The target is a 2'-5' RNA ligase family protein from Sphingobium phenoxybenzoativorans: MMRGSHSHRFFFAFKPDPVTARRTDIFAEGIARGVRRIRPEHLHMTLAITHDYPDYPHALVERLLAAGDSIRADPLTVTFDRLVEGYRSVSLRPSHRDPALMVLQRDIVATAAAHGALLREDYSFDPHQTLCYRDGPVHQRRCPPIAWAVTELALVHSIYGRTHHATLRSWALMGAPQGAFAF

The starting design is a 73-residue minibinder: MPEPISDDDREAFYEYLHDYFEHGWGDPQELSDFFAGYLSEDDRALFLAALRAGYSFSEISRLFEAMLRRAAQ

Here is the predicted structure of the unmutated complex.
């Protein structure tokens, strides 16, 4: 075993614009005092995620990129208005699930499968952004809303013990094909 | 001599530690191996032993931060 194993993980995500990310961080500072926060540039909502791979999985990455190239969806807004303090993390969540978001998430999973891109089968999608990691207590409350204007889907590469989150590719959410408007 | 840990790698540690405790993803040996370069050999062994002994997320987090502080001296 070489010194320090590297693990490659990939996920489809939404990321906030820099202004919204900084607003979120300012809010999080008031909540997570004395605890390391997720950096504004790393705030995200995960939509679908792979297993961990000890070696860079070139074929999988090519298939994930191809899947992302074929995704078509309208821009959407995700409004985070619940502060959820869990046992091991603090997150912001929407108070209800937007059907458009849930449809897009299912489409991403189905499209990845159609391209032979293996995702974690045991991932249960529950829309959220993590503000920090810390151990309990549990508490939930409404919070002043923070809205993300979601205009891009990203494929992110996460390397355990190295580089962090590196965006491999982003796709603009440009709307449905012309045929979708002909009803 | 242990390497200094970047802010990104520290954040990744907590992401993977959270996934370990919340979802059962990974195992103690994988977690210990991922951060082998940031901890002394003795501290790595202690970290692995603590994970295997069932220490909580909070206990592991505090242990890791103390070990990082020691490594930075």
């Amino acid at each position: 075993m070489m010194r320090g194993s590297h693990s490659h993980r990939f996920f489809f995500a939404f990321k906030p614009d820099p202004v919204t990310a900084r607003r979120t961080d300012i809010f999080a500072e008031g909540i997570a005092r004395g605890v390391r926060r997720i950096r504004p540039e790393h705030l995200h909502m995960t939509l679908a995620i792979t297993h961990d791979y000890p070696d860079y999985p070139h074929a999988l990455v090519e298939r994930l990129l191809a899947a992302g190239d074929s995704i078509r969806a309208d821009p959407l807004t995700v409004t985070f208005d619940r502060l959820v303090e869990g046992y091991r993390s603090v997150s912001l969540r929407p108070s209800h699930r937007d059907p458009a978001l849930m449809v897009l998430q299912r489409d991403i999973v189905a499209t990845a499968a159609a391209h032979g891109a293996l995702l974690r089968e045991d991932y249960s999608f529950d829309p959220h952004q993590t503000l920090c990691y810390r151990d309990g207590p549990v508490h939930q409350r409404r919070c002043p809303p923070i809205a993300w204007a979601v205009t891009e889907l990203a494929l992110v590469h996460s390397i355990y013990g190295r580089t962090h989150h590196a965006t491999l590719r982003s796709w603009a959410l440009m709307g449905a094909p012309q045929g979708a408007f002909a009803f | 001599m242990p390497e200094p840990i970047s802010d990104d790698d520290r954040e990744a540690f907590y992401e993977y530690l959270h996934d370990y405790f919340e979802h059962g993803w990974g195992d103690p040996q994988e977690l210990s191996d991922f951060f082998a370069g940031y901890l002394s050999e003795d501290d790595r062994a202690l970290f692995l032993a603590a994970l295997r002994a069932g220490y909580s997320f909070s206990e592991i987090s505090r242990l890791f931060e103390a070990m990082l502080r020691r490594a930075a001296q």

The site is mostly loop and strand, where the target's Arg9, Arg36, Arg39 and Arg88 lie among its aromatic Tyr123, Tyr133 and Tyr160. The binder lays its first helix across this surface, with further contacts from the following loop and its second and fourth helices.

Every structure and outcome here is computed, so statements about binding are predictions rather than measurements. Each trial makes swaps in the binder and is compared with the reference, the best design so far.

What happens on swapping phenylalanine 34 to tyrosine, where the second helix rests on the target's Tyr160? The swap is predicted to be neutral, and the reference stands. The ring keeps its partner and adds a hydrogen bond to the target's Ser7. Perhaps that bond only repays the cost of taking a hydroxyl out of water.

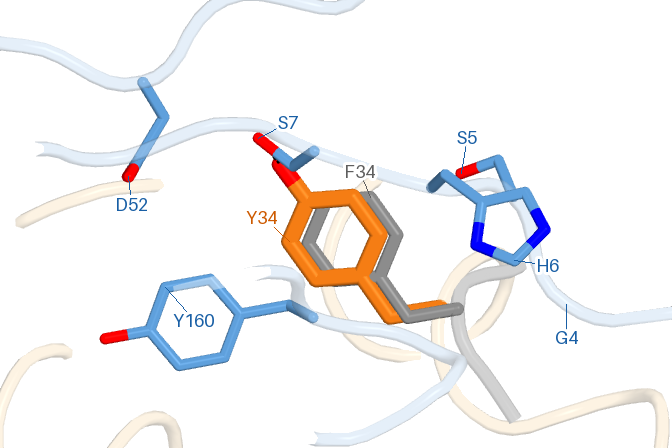
Phenylalanine 34 to tyrosine near the target's Ser7 and Tyr160, with the old side chain gray, the new one orange and target residues blue. Throughout, dashed lines are the polar contacts of just the one model drawn; the text counts only contacts that most of the models share.

How does the design take glutamate 15 to arginine with phenylalanine 57 to lysine? The glutamate forms a salt bridge with the target's Arg9 and touches its Tyr133 and His165, while the phenylalanine lies against its Arg88, Tyr133, Arg134 and Asp135. The pair underperforms in silico, and no reliable placement emerges. Both swaps put positive charge near arginines, so either could be responsible.

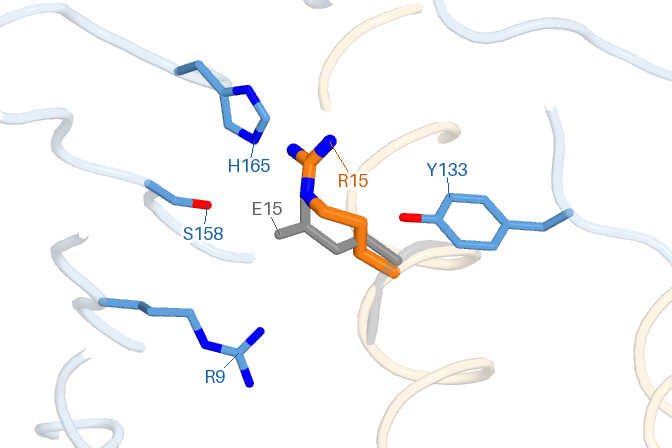
Glutamate 15 to arginine, laid onto the reference pose beside the target's Arg9, Tyr133 and His165.

What about aspartate 33 to glutamate, at a position that only grazes the target's Met1, Gly4 and Ser5? Predicted affinity is about the same, and the swap is not kept. Glutamate merely brushes the target's Ser5, so the extra length seems to find nothing useful.

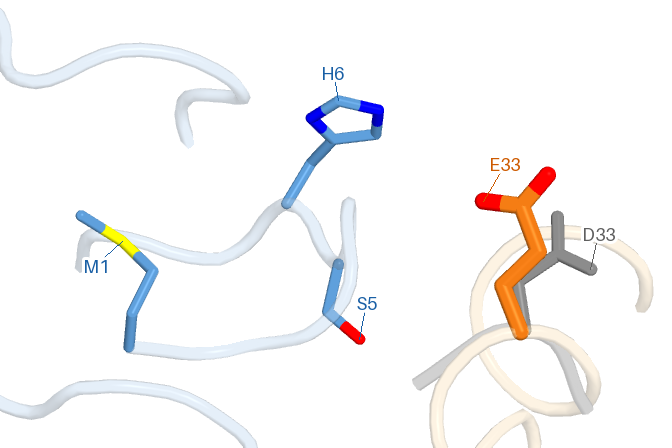
Aspartate 33 to glutamate near the target's Met1, Ser5 and His6.

Can two acids trade lengths, aspartate 9 to glutamate and glutamate 15 to aspartate? The first touches the target's Gly161 and hydrogen-bonds to its Arg162 backbone; the second bridges to its Arg9. The variant comes out behind in the prediction, with its position on the target uncertain. Charge is unchanged, which suggests that reach matters at one or both positions.

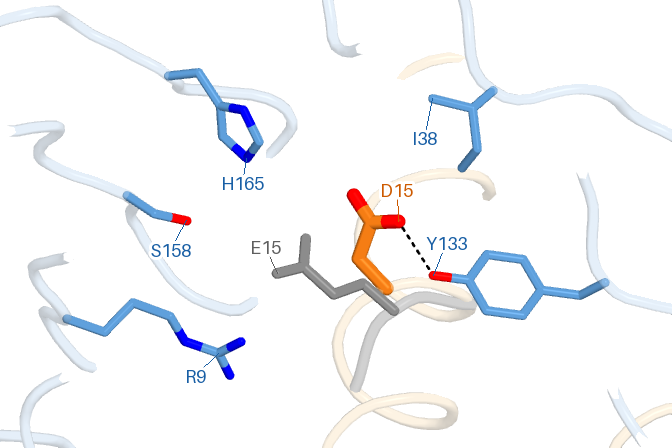
Glutamate 15 to aspartate beside the target's Arg9, Tyr133 and His165.

What follows from aspartate 7 to lysine and serine 58 to alanine, residues that respectively pair with the target's Arg36 and touch its Asp135? Predicted affinity falls, and the model cannot dock the binder with confidence. Turning a salt bridge into a repulsion is the likelier cause, though the alanine is not tested alone.

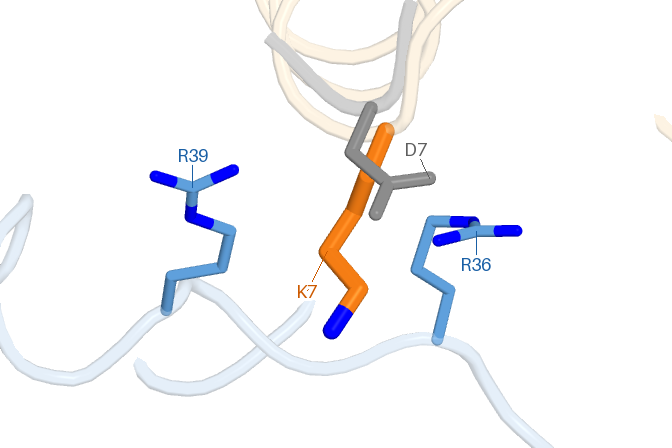
Aspartate 7 to lysine, laid onto the reference pose near the target's Arg36 and Arg39.

And aspartate 8 to arginine by itself, where the acid bridges to the target's Arg39 and lies against its His164? This swap is disfavored by the calculation, again without a dependable pose. Here the loss belongs to one position, probably because arginine now faces arginine.

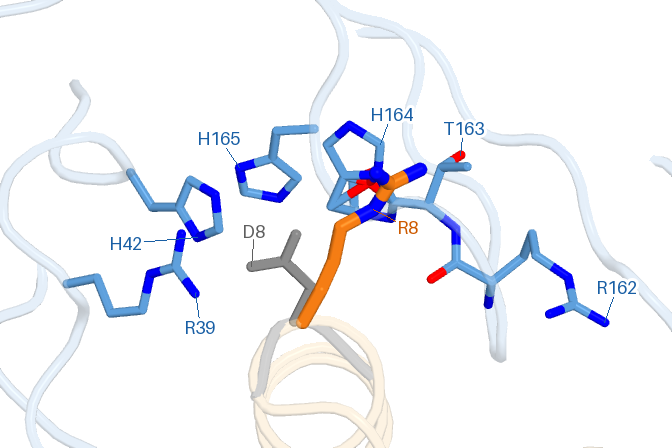
Aspartate 8 to arginine, laid onto the reference pose near the target's Arg39 and His164.

What does phenylalanine 34 to leucine do to the spot against the target's Tyr160? It outperforms the reference in silico and replaces it. Leucine settles against the target's Ser7, and the binder's Tyr16 gains a hydrogen bond to that serine. Since phenylalanine and tyrosine fare alike, a smaller, nonaromatic side chain may let its neighbors fit more closely.

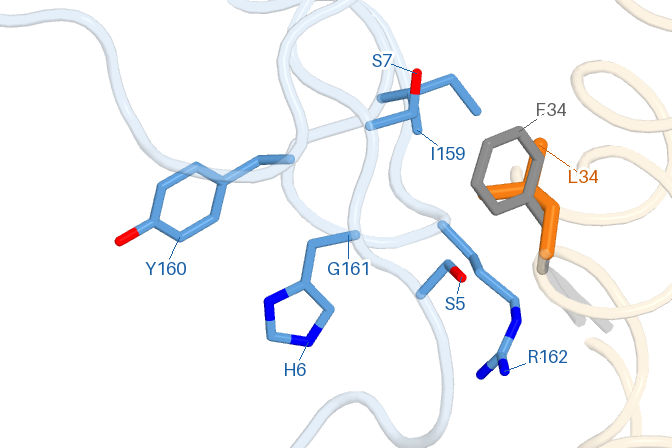
Phenylalanine 34 to leucine near the target's Ser7 and Tyr160.

What comes of histidine 23 to arginine and arginine 52 to glutamate, when neither old residue holds a steady contact? Predicted affinity rises, and both swaps are carried forward. The new arginine lies against the target's Tyr123, as arginines often do with aromatic rings, while the glutamate stays clear of the interface. Elsewhere, the target's Arg3 exchanges the binder's Glu3 for its Asp33, and the binder's Tyr16 loses its bond to the serine. The tyrosine contact is a plausible contributor, but the swaps cannot be separated.

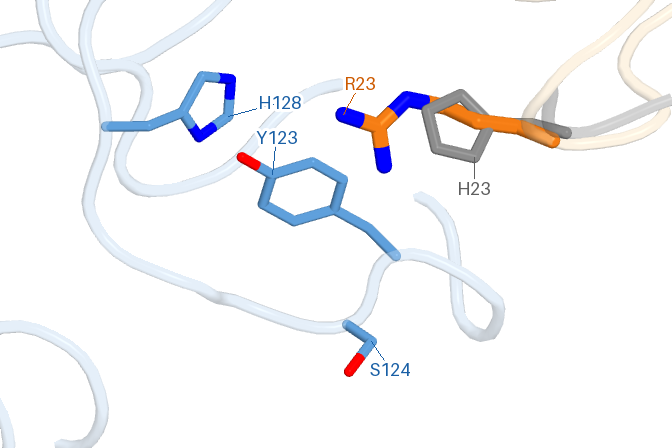
Histidine 23 to arginine beside the target's Tyr123, Ser124 and His128.

How does the first helix respond to aspartate 9 to threonine, arginine 10 to histidine and glutamate 22 to tyrosine? The aspartate now bonds to the target's Gly161 backbone, the arginine sits against its like-charged Arg36, and the glutamate bridges to its Arg88. The trio comes out far behind in the prediction, and no convincing complex forms. Losing two acids may outweigh any relief of repulsion.

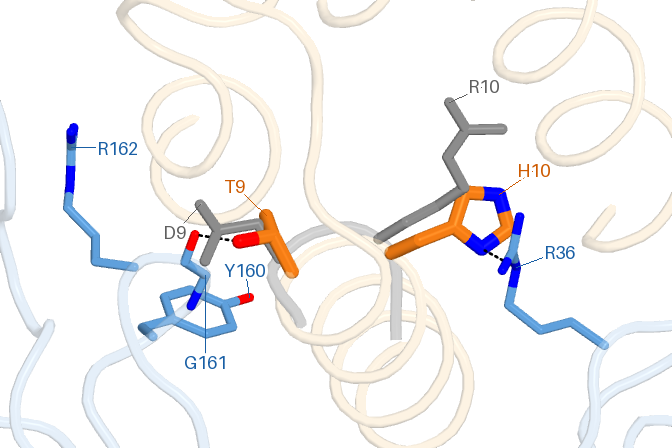
Aspartate 9 to threonine and arginine 10 to histidine near the target's Arg36, Tyr160 and Gly161.

What of aspartate 9 to tyrosine with tryptophan 25 to glutamine? The aspartate holds that same backbone bond, and the tryptophan nestles among the target's Arg9, Ile49, Arg120 and Tyr123 while hydrogen-bonding to its Asp122. Together they are predicted to be strongly deleterious, leaving the binding mode unresolved. Glutamine can hardly replace so broad a ring, though tyrosine may also crowd the target's loop.

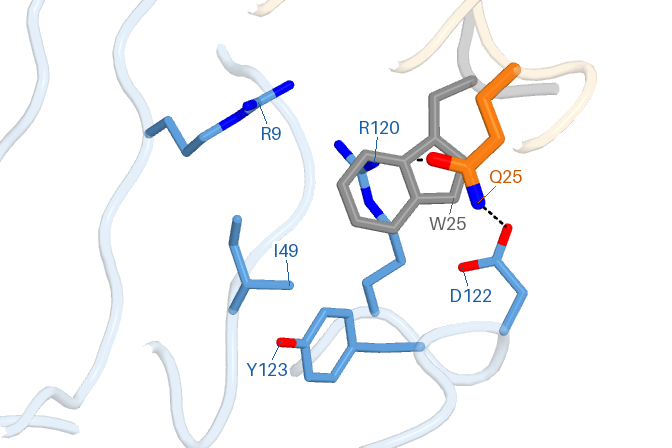
Tryptophan 25 to glutamine among the target's Arg9, Ile49, Arg120, Asp122 and Tyr123.

Now take tyrosine 16 to aspartate, where the ring lies on the target's Arg9: which way does it go? Predicted affinity falls sharply. The aspartate misses the arginine, instead touching the target's Tyr160 and bonding to its Gly161 backbone, and the binder's Asp8 and Glu11 lose contacts with the target's His164. A long aromatic side chain apparently supplies packing that a short acid cannot, despite its complementary charge.

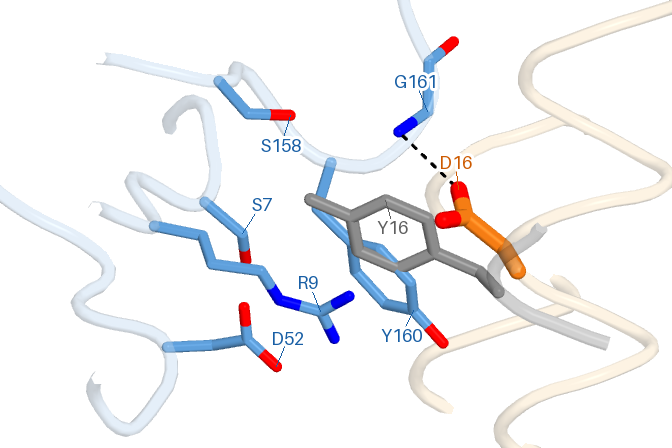
Tyrosine 16 to aspartate near the target's Arg9, Tyr160 and Gly161.

What about tyrosine 16 to isoleucine, glutamate 22 to aspartate and aspartate 33 to histidine? The ring rests on the target's Arg9, and the acids bridge to its Arg88 and Arg3, respectively. The set underperforms in silico. The shortened acid keeps its bridge, histidine loses the other, and isoleucine shifts to the target's Tyr160, with the same losses at its His164 as before. This fits a need for the ring at position 16, without isolating it.

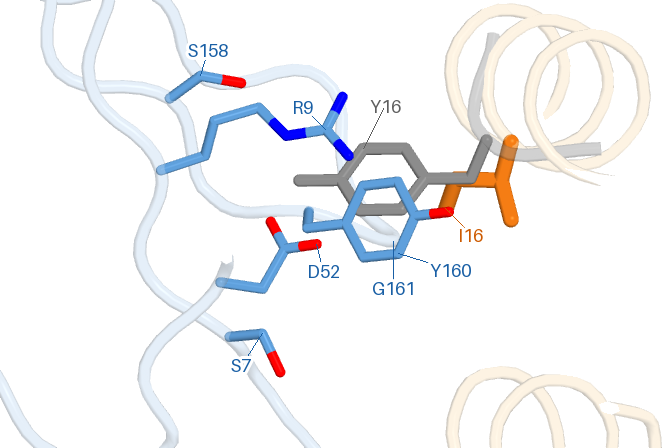
Tyrosine 16 to isoleucine near the target's Arg9, Asp52 and Tyr160.

Where do histidine 18 to phenylalanine, glycine 37 to glutamate and serine 58 to lysine lead? The histidine touches the target's Arg88 and Tyr133 and bonds to its Ser89, the glycine has no regular partner, and the serine meets its Asp135. The combination is favored by the calculation and becomes the reference. Phenylalanine packs against all the histidine's partners without the hydrogen bond, glutamate reaches the target's Gly4, and lysine stays against its Asp135. The binder's Asp33 loses its salt bridge. Better ring packing, a steadier helix without glycine, or lysine near an acid could each contribute.

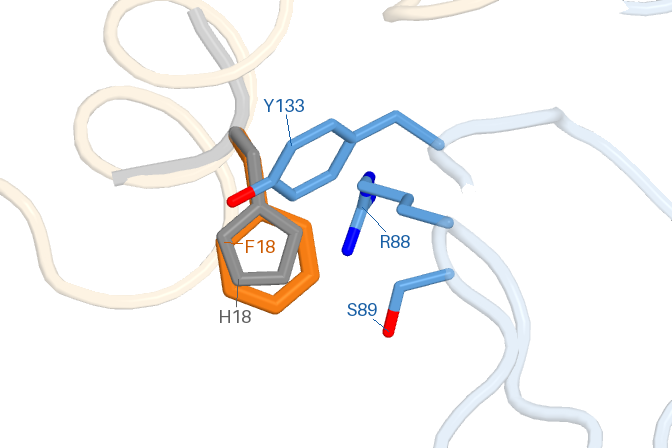
Histidine 18 to phenylalanine beside the target's Arg88, Ser89 and Tyr133.

How do glutamate 11 to glutamine, phenylalanine 18 to methionine and aspartate 19 to phenylalanine fare? The glutamate bonds to the target's His42, His164 and Arg39 backbone, the phenylalanine sits by its Arg88 and Tyr133, and the aspartate bridges to its Arg9. The variant is heavily disfavored by the calculation and finds no trustworthy pose. Two charges and a ring disappear together, so the cause cannot be narrowed to one.

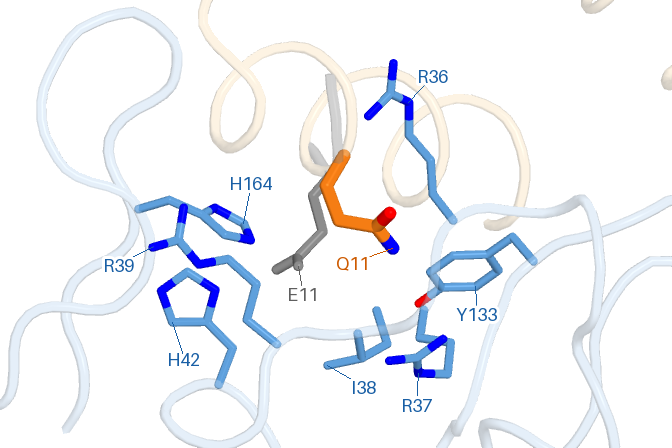
Glutamate 11 to glutamine, laid onto the reference pose near the target's Arg39, His42 and His164.

What results from aspartate 27 to threonine, in a loop position with no lasting contact, and phenylalanine 35 to leucine, against the target's Tyr160? The pair is predicted to be beneficial and is kept. Threonine stays off the target and leucine only skims the tyrosine. However, the binder's Phe13 now meets that ring, its Ala12 reaches the target's His164, and its Tyr16 regains the bond to the target's Ser7, which the binder's Leu34 leaves. The swapped residues' own contacts do not explain the gain; repacking around them might.

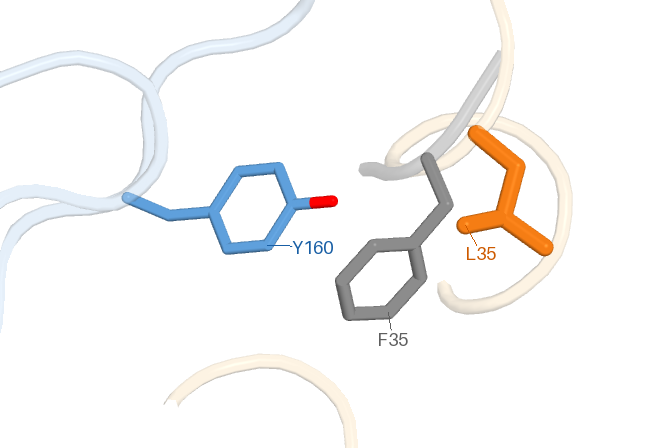
Phenylalanine 35 to leucine beside the target's Tyr160.

That design is the overall best, far ahead of the start in the prediction and with a confidently modeled interface: MPEPISDDDREAFYEYLFDYFERGWGTPQELSDLLAEYLSEDDRALFLAALEAGYSFKEISRLFEAMLRRAAQ

It carries Phe18, Arg23, Thr27, Leu34, Leu35, Glu37, Glu52 and Lys58 as its changes.

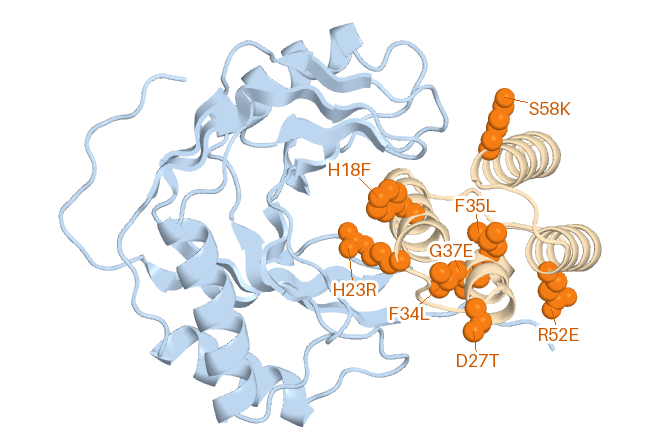
The final complex, with the target pale blue, the binder pale orange and side chains that differ from the start as orange spheres.

The predictions favor a first helix that presents acids to this arginine-rich target. The binder's Asp7, Asp8, Asp19 and Glu22 pair with the target's Arg36, Arg39, Arg9 and Arg88, respectively, while the binder's Asp9, Glu11 and Glu15 bond to backbone or histidines. They also favor aromatic side chains at binder positions 16, 18, 25 and 57, lying against the target's arginines and tyrosines, and a leucine at 34 near its Tyr160. The clearest single-swap evidence concerns Asp8, Tyr16 and Leu34; support for the rest, including the binder's Arg23, Leu35 and Lys58, comes from contacts and grouped swaps. They argue against positive charges facing the target's arginines, against shortening the binder's Tyr16, and against assuming that an added hydrogen bond improves a design.